The target is a DUF2087 domain-containing protein: MSQKERNVADLFSGGRLIAVPRRAARREQLLAHLAETLFEEGRAYTEPEVNDALRTVHDDCSALRRYLITSGLLTRTRDGSSYRRPDTGESAIPGTTPAA

Starting antibody Fv, with heavy (HC) and light (LC) chains each numbered sequentially: VH: EVQLLESGGGLVQPGGSLRLSCAASGFTISSYRMSWVRQAPGKGLEWVSSIIGLSGRTYYADSVKGRFTISRDNSKNTLYLQMNSLRAEDTAVYYCARMPAKPASAGDDDDVWGQGTTVTVSS VL: QAVLTQPASLSASPGASASLTCTLRSGFSAFLYIIYWYQQKPGSPPQYLLRYFYHLLKQQGSGVPSRFSGSKDASANAGILLISGLQSEDEADYYCMIRRRGRDVFGGGTKLTVL

Predicted starting complex, target first:
Amino acid sequence: MSQKERNVADLFSGGRLIAVPRRAARREQLLAHLAETLFEEGRAYTEPEVNDALRTVHDDCSALRRYLITSGLLTRTRDGSSYRRPDTGESAIPGTTPAA
Amino acid sequence: EVQLLESGGGLVQPGGSLRLSCAASGFTISSYRMSWVRQAPGKGLEWVSSIIGLSGRTYYADSVKGRFTISRDNSKNTLYLQMNSLRAEDTAVYYCARMPAKPASAGDDDDVWGQGTTVTVSS
Amino acid sequence: QAVLTQPASLSASPGASASLTCTLRSGFSAFLYIIYWYQQKPGSPPQYLLRYFYHLLKQQGSGVPSRFSGSKDASANAGILLISGLQSEDEADYYCMIRRRGRDVFGGGTKLTVL
């Protein structure tokens, strides 16, 4: 098991996310994994679709959604009507990328 | 009435080329992950290539990368596989498939598979 | 370097249950991947049955009976397809698949015989 997979796998128990990490680096690894696993690149989603996907992993889907936006792993329109996973092929290690 | 229909298979010599086509009806291919999956005689399934959603991003198995090109013509609702530098190990039934999307996709529909088209690479 | 390993064959009696395993190679965690399951009958293309991530189970194929279900076994690093109440029409080849970085990887398949 790679170090990245080991770091993310430790956050799950009984098929659910135990907790969202407080440390930003570890949290960003979790978020990158969720973005890749749950969302297609370049496809548009409504907020209910995003929430439904995140709810499969964690009850507080709104917190995860906000983190995904602030990390730049998802972007959204200003009115929140459309969310998108950017089609960059970029590494899933986000920086201080502004939310869309 | 959702259908996929492959064509373009046949007998070809090693080093030759073929172009497979897959005509889709009953749905819009640009909304889905569309894939080619092959099955050699008596063997299991092997994923070959995919083209995804509105972006049209493509992915290839290592065994075909650099030799095969997946593409589509959205106005004809048709998927293609250009196969170059064919080898004996490319001999298989080639299926065109609409694959399940990742969980965040509204209206996650059933997969759709064609009946397959046979490619034989032999001298 | 098989990423997914399935037993080549499995036999079970009508009315019994069959538990089909899909083991991920060392370096892959079954908990990090959605496990997709496909059925293929002789002379036919494959058909998607279901997928399993965590507690999510979706009926993906029209007419896929509720007696088909997915799960994971952490100790074995494996996905599980459970078929309960086996019927003769369940005799088929079964493939698991994962999707990683846009690529799909199939297991080698299990031939299920119902006797």
């Amino acid at each position: 098991m790679s170090q990245k997979e080991r770091n993310v796998a430790d956050l799950f128990s009984g098929g659910r996310l135990i907790a969202v990490p407080r440390r930003a680096a570890r949290r960003e690894q979790l978020l990158a994994h969720l973005a890749e696993t749950l969302f297609e690149e370049g496809r548009a989603y409504t907020e209910p679709e995003v929430n439904d996907a995140l709810r499969t992993v964690h009850d507080d889907c709104s917190a995860l959604r906000r983190y995904l936006i602030t990390s730049g792993l998802l972007t959204r329109t200003r009115d929140g009507s459309s969310y998108r996973r950017p089609d960059t092929g970029e590494s899933a290690i986000p920086g201080t990328t502004p939310a869309a | 009435e959702v259908q996929l229909l492959e064509s373009g298979g046949g007998l070809v010599q090693p080093g030759g080329s073929l172009r497979l086509s897959c005509a889709a009806s009953g749905f819009t291919i640009s909304s889905y992950r569309m894939s080619w999956v092959r099955q050699a005689p008596g063997k299991g399934l092997e994923w070959v290539s995919s083209i995804i959603g509105l972006s049209g991003r493509t992915y290839y198995a290592d065994s075909v990368k650099g030799r095969f090109t997946i593409s589509r013509d959205n106005s004809k609702n048709t998927l293609y596989l250009q196969m170059n530098s064919l080898r004996a190990e490319d001999t298989a039934v080639y299926y065109c498939a609409r694959m399940p999307a990742k969980p965040a996709s509204a209206g996650d529909d059933d997969d759709v598979w064609g009946q397959g088209t046979t490619v034989t690479v032999s001298s | 370097q098989a990423v997914l390993t399935q037993p080549a064959s499995l036999s079970a009696s009508p009315g019994a249950s069959a538990s089909l395993t899909c083991t991920l190679r060392s370096g892959f965690s079954a908990f990090l991947y959605i496990i997709y399951w496909y059925q293929q009958k002789p002379g036919s293309p494959p058909q998607y049955l279901l997928r399993y991530f965590y507690h999510l189970l979706k009926q993906q194929g029209s007419g896929v009976p509720s007696r088909f279900s997915g799960s994971k076994d952490a100790s074995a690093n494996a996905g599980i397809l459970l078929i309960s109440g086996l019927q003769s029409e369940d005799e088929a080849d079964y493939y698991c698949m994962i999707r990683r970085r846009g690529r799909d990887v199939f297991g080698g398949g299990t031939k299920l015989t119902v006797l």

All structures and changes in binding described here were predicted by computation, and none was confirmed by measurement.

The first variant carried LC Arg101→Asn in CDR-L3, where the arginine's backbone had hydrogen-bonded to target Glu36. The takeaway was that predicted binding held steady against the parent, the best design so far. The asparagine only grazed Glu36, which suggests that the original contact contributed little. The starting design remained the parent.

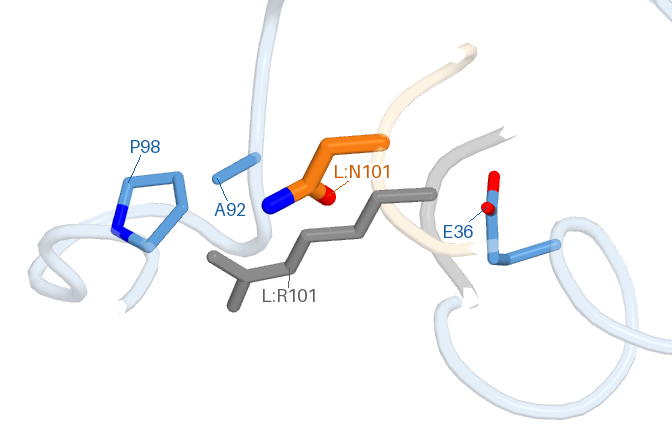
LC Arg101→Asn, with the old side chain in gray, the new one in orange, and target Glu36, Ala92 and Pro98 in blue. Only one of the repeated predictions is pictured each time, with dashes for its possible hydrogen bonds; the text counts only contacts that most of the models share.

HC Ser55→Thr added a methyl group to a CDR-H2 residue that had brushed target Glu41, Gly42 and Asp87. After the edit, the binder was predicted to hold the target about as tightly as the parent did. The threonine rested against Gly42, HC Arg57 packed against target Asp87 and Gly89, and LC Arg99 gained a salt bridge to target Glu40. These loop contacts may have been too exposed to add much, and the edit was not kept.

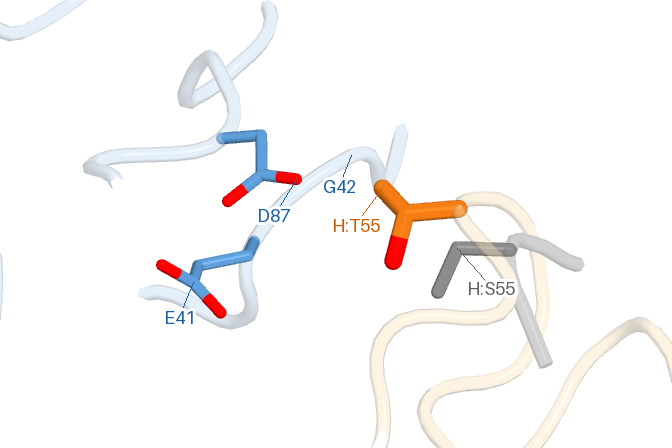
HC Ser55→Thr beside target Glu41, Gly42 and Asp87.

HC Ser105→Glu in CDR-H3 was paired with LC Phe53→Tyr in CDR-L2. The serine had hydrogen-bonded to target Arg43, and the phenylalanine had lain against target Thr37. In the prediction, this variant performed on par with the parent. The glutamate formed a salt bridge with Arg43 and touched target Tyr45, while the tyrosine kept Thr37 and hydrogen-bonded to target His33. However, the backbone of HC Lys102 lost its hydrogen bond to target Glu40. Gains and losses may have cancelled, and neither edit was carried forward.

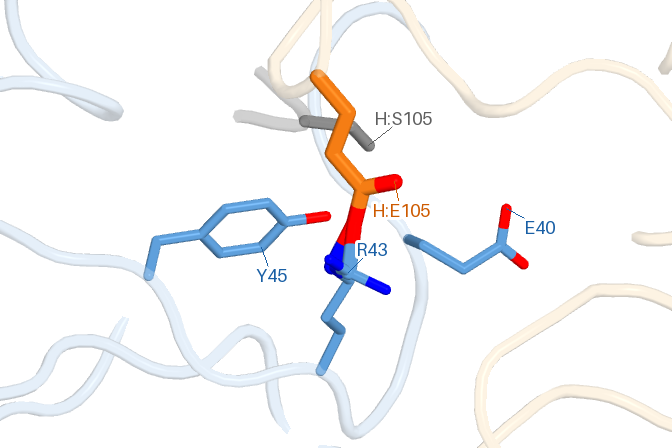
HC Ser105→Glu with target Glu40, Arg43 and Tyr45.

The next variant combined HC Ser55→Asp, at the fringe of target Glu41, Gly42 and Asp87, with HC Pro103→Ile, where the proline had packed against target Leu38. Judged against the parent, its computed hold was looser. It could not be placed reliably on the target, so its contacts are unknown. Aspartate may have been repelled by its acidic neighbours, or removing proline may have relaxed CDR-H3, but the effects could not be separated. Both edits were dropped.

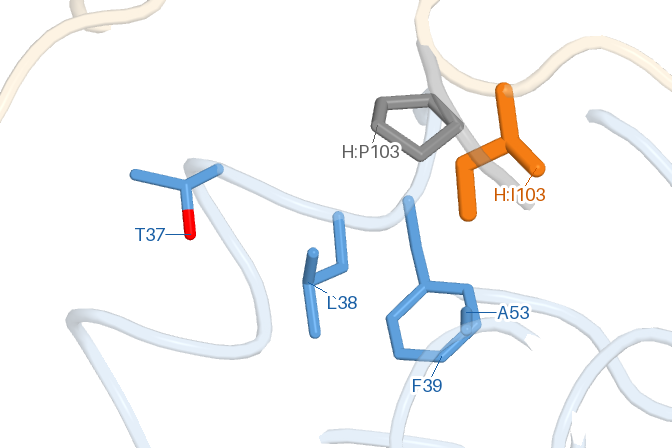
HC Pro103→Ile with target Thr37, Leu38, Phe39 and Ala53.

HC Ala104→Val enlarged a CDR-H3 residue that had sat against target Phe39 and Tyr45 and shared a main-chain hydrogen bond with target Leu38. The upshot was no clear change in predicted binding. Valine touched target Tyr45 and Glu49 but gave up Leu38 and Phe39, and HC Ser105 lost its hydrogen bond to target Arg43. The branched side chain apparently just traded some contacts for others, so alanine stayed.

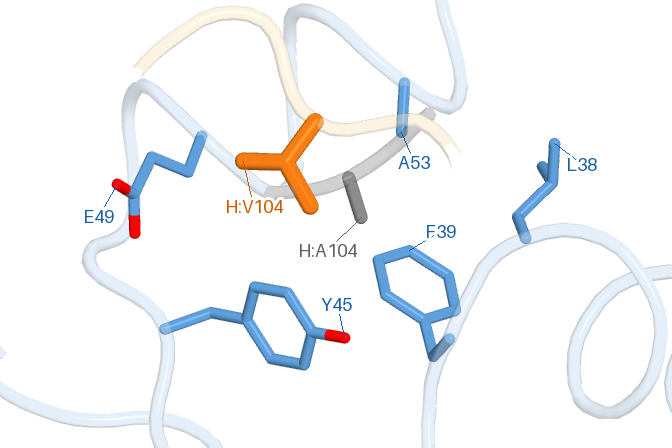
HC Ala104→Val among target Leu38, Phe39, Tyr45 and Glu49.

HC Ala101→Leu lengthened a CDR-H3 side chain that had scarcely reached target Glu40. With this edit, the modelled binder held on more tightly than the parent did. Leucine packed against Glu40, probably covering surface that alanine had left open. Even a charged residue such as glutamate has methylene groups on which a nonpolar side chain can rest. This variant became the parent.

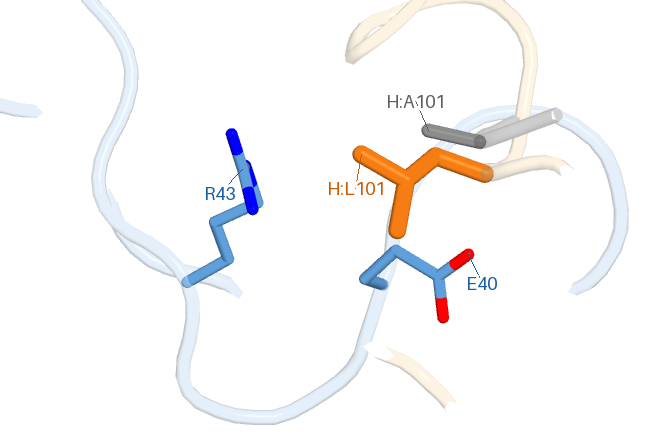
HC Ala101→Leu beside target Glu40 and Arg43.

HC Lys102→Trp replaced a well-connected CDR-H3 residue. The lysine had made a salt bridge with target Glu36, hydrogen-bonded to Glu36 and Glu40, and packed along Phe39 and Glu40, although it lay near the like charge of target Arg85. Against the target, the variant was computed to perform about as well as the parent. The pose shifted, with tryptophan meeting target Leu38 and Ala53 and bonding through its backbone to Arg43. HC Arg33 gained a salt bridge to Glu40, but HC Leu101 left that residue, and HC Pro103 and Ala104 lost their contacts with Leu38. The rearrangement seems to have been an even exchange, and it was not kept.

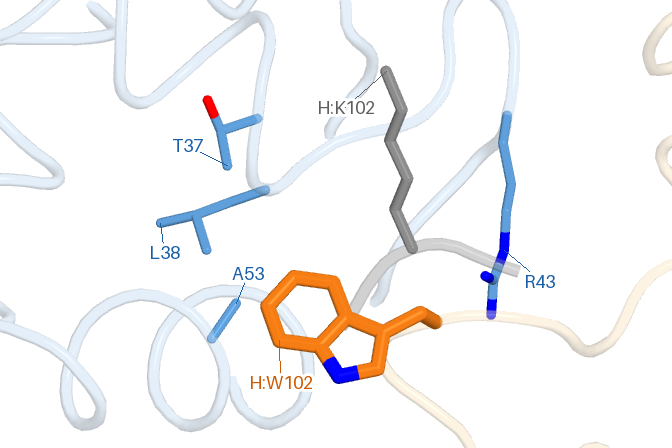
HC Lys102→Trp, with the old binder laid onto the new pose, near target Thr37, Leu38, Arg43 and Ala53.

HC Gly53→Ala in CDR-H2 came together with LC Phe31→Val in CDR-L1. The glycine had made no lasting target contact, and the phenylalanine had leaned on target Gly15. Compared with the parent's, this variant's predicted hold was firmer. Alanine lightly touched target Glu41 and Arg43, valine packed against target Phe12, and LC Ser29 picked up target Met1. Alanine may have steadied its loop, or valine may have found a better nonpolar partner, but neither was tested alone. Both edits passed into the new parent.

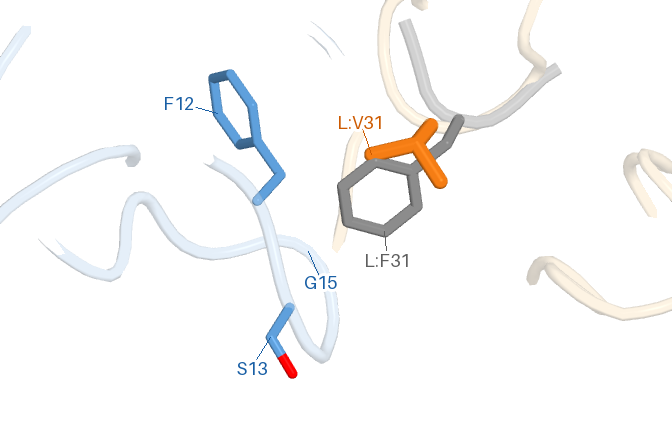
LC Phe31→Val with target Phe12, Ser13 and Gly15.

HC Gly107→Gln put a side chain on a CDR-H3 position that had no consistent contact with the target. The takeaway here was that computed binding stayed level. Glutamine found no steady partner either, presumably because this part of the loop lay outside the interface. The parent was retained.

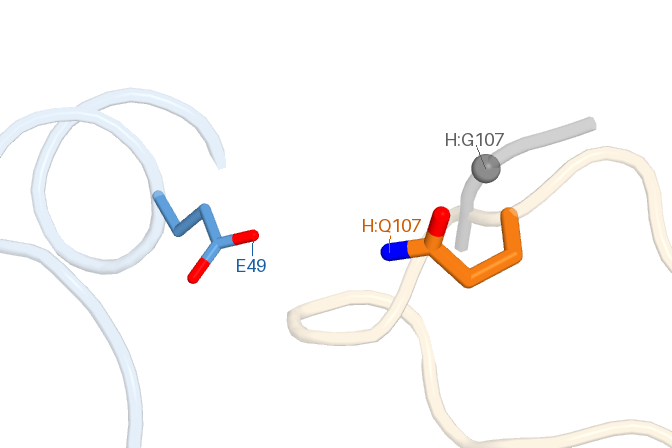
HC Gly107→Gln, shown with target Glu49.

LC Gly27→His and LC Leu32→Ser were made together in CDR-L1. The glycine had skimmed target Met1, Ser2 and Glu5. The leucine had nestled among target Glu5, Val8, Ala9, Phe12 and His33, with its backbone hydrogen-bonded to His33. After these edits, the binder was predicted to hold on far more loosely than the parent did, and no dependable pose emerged. A small polar serine would plausibly leave that largely nonpolar patch uncovered, though histidine could also have crowded or reshaped the loop. Both edits were discarded.

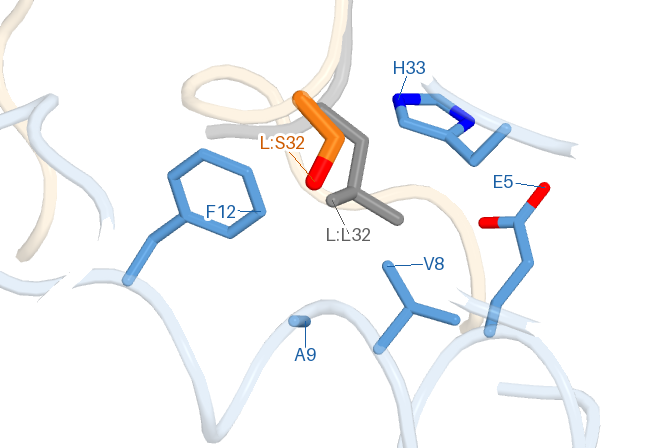
LC Leu32→Ser, with the variant laid onto the parent's pose, among target Glu5, Val8, Ala9, Phe12 and His33.

Another variant joined LC Ile34→Tyr in CDR-L1 with LC Leu57→Gln in CDR-L2. The old residues had packed against target Thr37 and Thr56, respectively. As modelled, it performed far worse than the parent. Glutamine stayed on Thr56 and added a hydrogen bond to it, and LC Tyr54 gained one to target Arg16. The new tyrosine, however, hardly reached Thr37, and LC Phe53 came away from it too. The added polar bonds may have been a poor substitute for close aliphatic packing, although the loss cannot be assigned to either edit. Neither was kept.

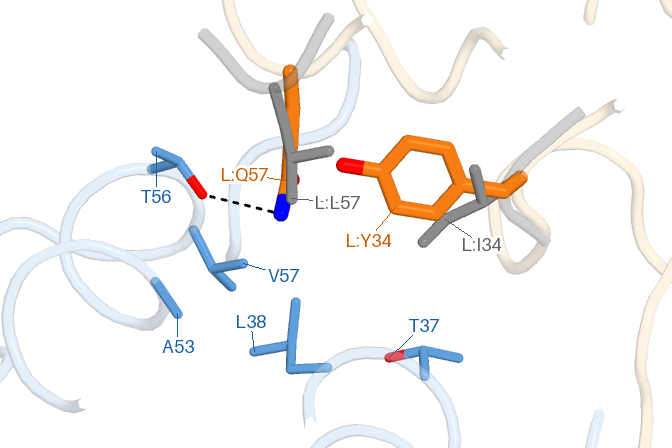
LC Leu57→Gln and LC Ile34→Tyr with target Thr37, Leu38, Thr56 and Val57.

LC Arg100→Phe removed a CDR-L3 charge that had formed a salt bridge with target Glu5. Judged against the parent, the expected hold was neither firmer nor looser. The ring lay against Met1 and Ala99, at opposite ends of the target's sequence, and HC Lys102 gained packing against target Glu36. This packing may have made up for the salt bridge. Arginine stayed.

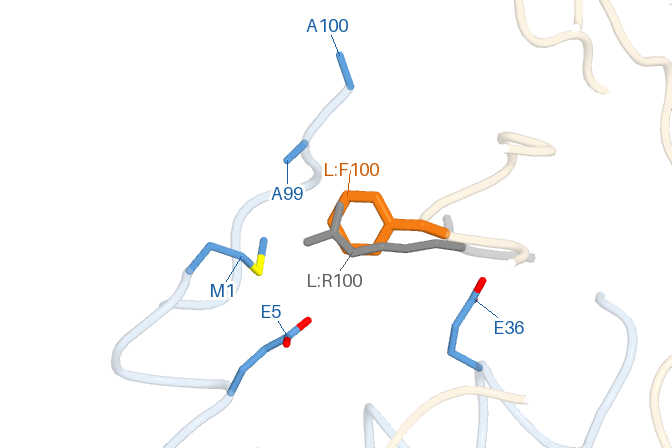
LC Arg100→Phe near target Met1, Glu5, Glu36 and Ala99.

HC Tyr59→Asn shortened a CDR-H2 residue that had hydrogen-bonded to target Glu41. The result was essentially unchanged predicted binding. Asparagine made no regular contact with the target, so the tyrosine's bond appears to have been dispensable, perhaps because water could satisfy the glutamate equally well. The edit was not adopted.

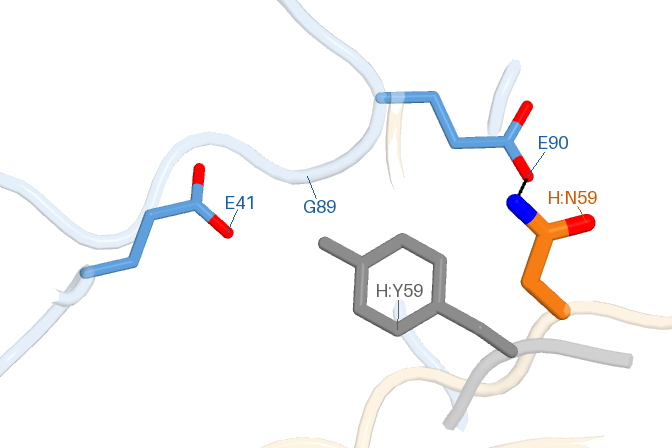
HC Tyr59→Asn with target Glu41, Gly89 and Glu90.

HC Pro103→Ser was combined with LC Tyr54→Phe in CDR-L2. The proline had rested on target Leu38, and the tyrosine on target Gly15 and Val57. With both edits, the modelled binder held on about as tightly as the parent did. Phenylalanine kept the tyrosine's partners and added target Phe12, suggesting that the hydroxyl was not needed for that packing. Serine made only glancing contacts. Nearby, HC Asp108 gained a salt bridge to target Arg43, while HC Lys102 and Ser105 lost hydrogen bonds to target Glu40 and Tyr45. These changes may have balanced, and the parent stood.

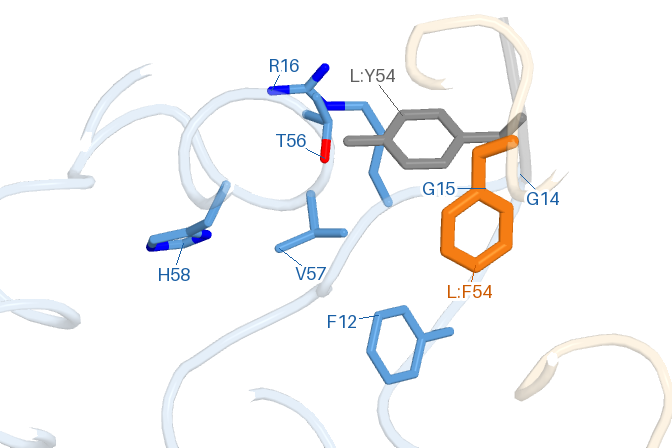
LC Tyr54→Phe among target Phe12, Gly15, Thr56 and Val57.

HC Ile52→Thr placed a smaller, polar residue in CDR-H2, where isoleucine had only brushed target Glu41 and Asp87. Against the target, the variant's computed performance matched the parent's. Threonine had no stable contact, and HC Ser55 and Tyr59 lost their hydrogen bonds to Asp87 and Glu41. This again suggested that those bonds carried little weight. The edit was set aside.

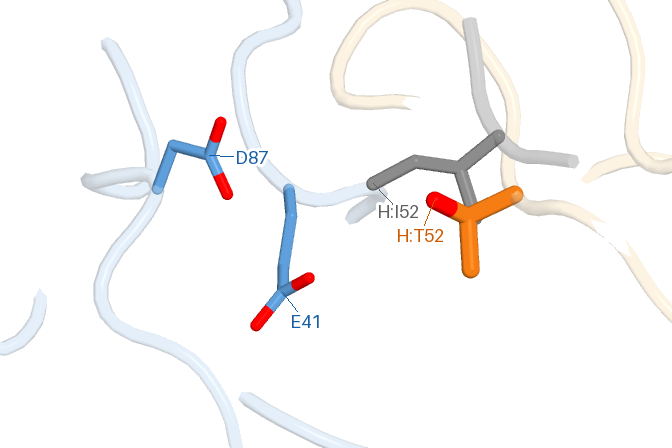
HC Ile52→Thr beside target Glu41 and Asp87.

HC Leu101→Asp put a negative charge where leucine had packed against target Glu40. The takeaway was that predicted binding deteriorated. Aspartate formed a salt bridge with target Arg43 but also sat close to the negative Glu40, and HC Lys102 and Ser105 lost hydrogen bonds to target Glu40 and Tyr45. Repulsion and the loss of nonpolar packing probably outweighed the gains, which included a salt bridge from HC Arg33 to Glu40. That reading fits leucine's earlier advantage over alanine, and leucine was retained.

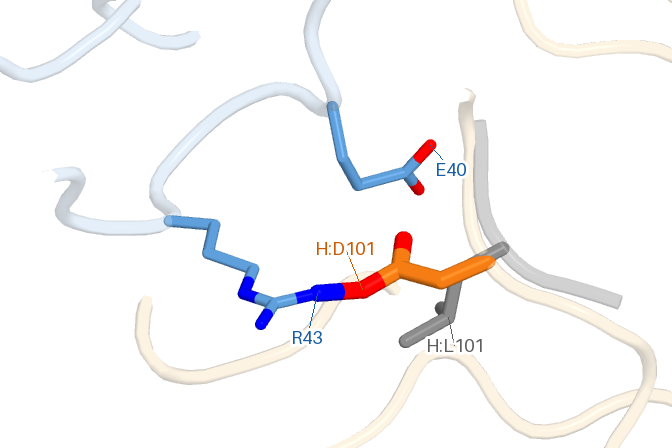
HC Leu101→Asp beside target Glu40 and Arg43.

LC Tyr54→Asn exchanged the ring that had lain against target Gly15 and Val57 for a short amide. After the edit, the binder was predicted to hold the target far more tightly than the parent did. Asparagine stayed against Gly15 and hydrogen-bonded to the target backbone at Gly15 and Thr56, while LC Phe53 left target Thr37. The amide probably had the reach and geometry to link these separate stretches of main chain, which neither tyrosine nor phenylalanine had done through hydrogen bonds. This variant became the parent.

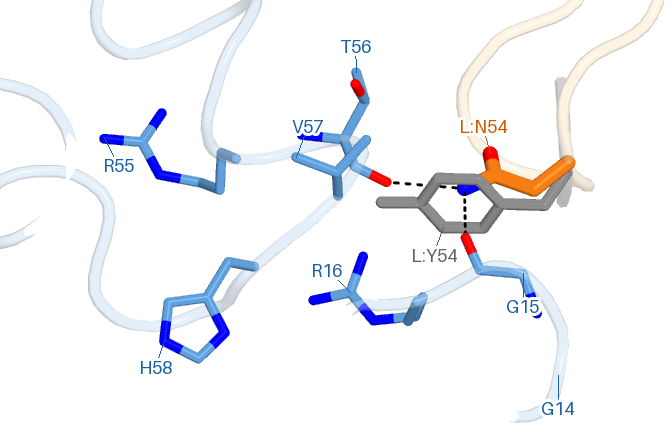
LC Tyr54→Asn among target Gly15, Arg16, Thr56 and Val57.

HC Tyr59→Ser was paired with LC Tyr33→Ile in CDR-L1. The HC tyrosine had hydrogen-bonded to target Glu41, and the LC tyrosine had both packed against and hydrogen-bonded to target Glu5. Set against the parent's, the variant's predicted hold was looser. Neither new residue kept a steady contact, and among other shifts LC Val31 lost target Phe12. Since asparagine had been tolerated at HC position 59, the LC edit is the likelier cause, though it was not isolated. Neither edit was carried forward.

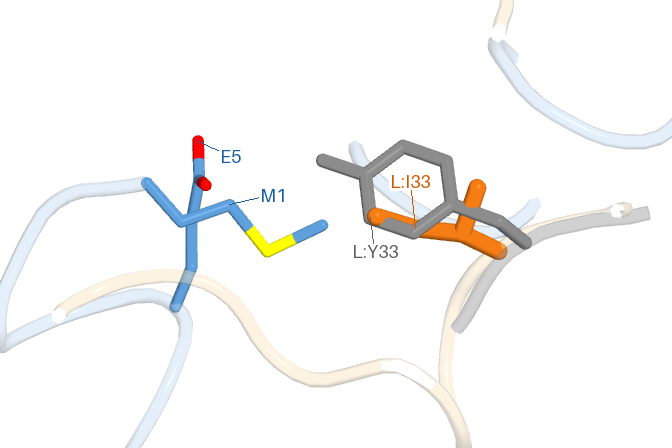
LC Tyr33→Ile with target Met1 and Glu5.

The best design overall carried HC Gly53→Ala, HC Ala101→Leu, LC Phe31→Val and LC Tyr54→Asn. Its interface was modelled with confidence, and it was predicted to bind far better than the starting design.

Its sequence: VH: EVQLLESGGGLVQPGGSLRLSCAASGFTISSYRMSWVRQAPGKGLEWVSSIIALSGRTYYADSVKGRFTISRDNSKNTLYLQMNSLRAEDTAVYYCARMPLKPASAGDDDDVWGQGTTVTVSS VL: QAVLTQPASLSASPGASASLTCTLRSGFSAVLYIIYWYQQKPGSPPQYLLRYFNHLLKQQGSGVPSRFSGSKDASANAGILLISGLQSEDEADYYCMIRRRGRDVFGGGTKLTVL

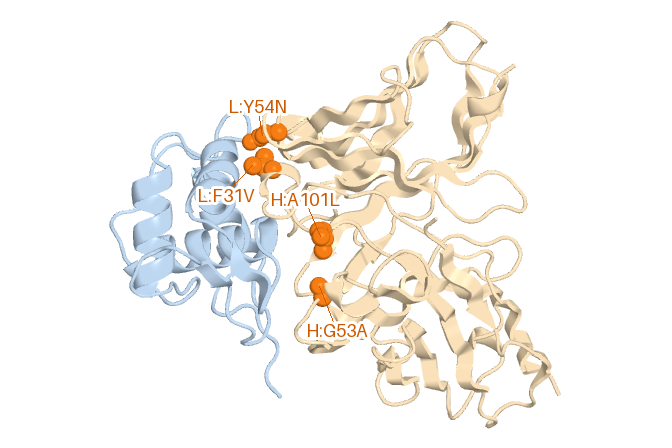
The whole final complex, with the target in pale blue, the binder in pale orange and the side chains that differ from the start as orange spheres.

For this target, the predictions favor close nonpolar packing combined with hydrogen bonds to its backbone. The clearest preferences, each shown by a single edit, are a short amide at LC position 54, reaching the main chain of target Gly15 and Thr56, and a leucine-sized nonpolar residue at HC position 101, against target Glu40. Paired edits give less certain support for LC Leu32 on the patch around target Val8, Ala9 and Phe12, LC Tyr33 at target Glu5, and aliphatic LC Ile34 and Leu57 at target Thr37 and Thr56. HC Ala53 and LC Val31 are supported only as a pair. HC Lys102 through Ser105 cover the region of target Glu36, Leu38 to Glu40 and Tyr45, though several substitutions there left predicted binding level.

The predictions argue against an acid at HC position 101, against combining HC Asp55 with HC Ile103, and against the paired edits that disturbed the LC packing residues. They give little reason to pursue extra salt bridges to target Glu40 or Arg43, which appeared repeatedly in variants with no better predicted binding.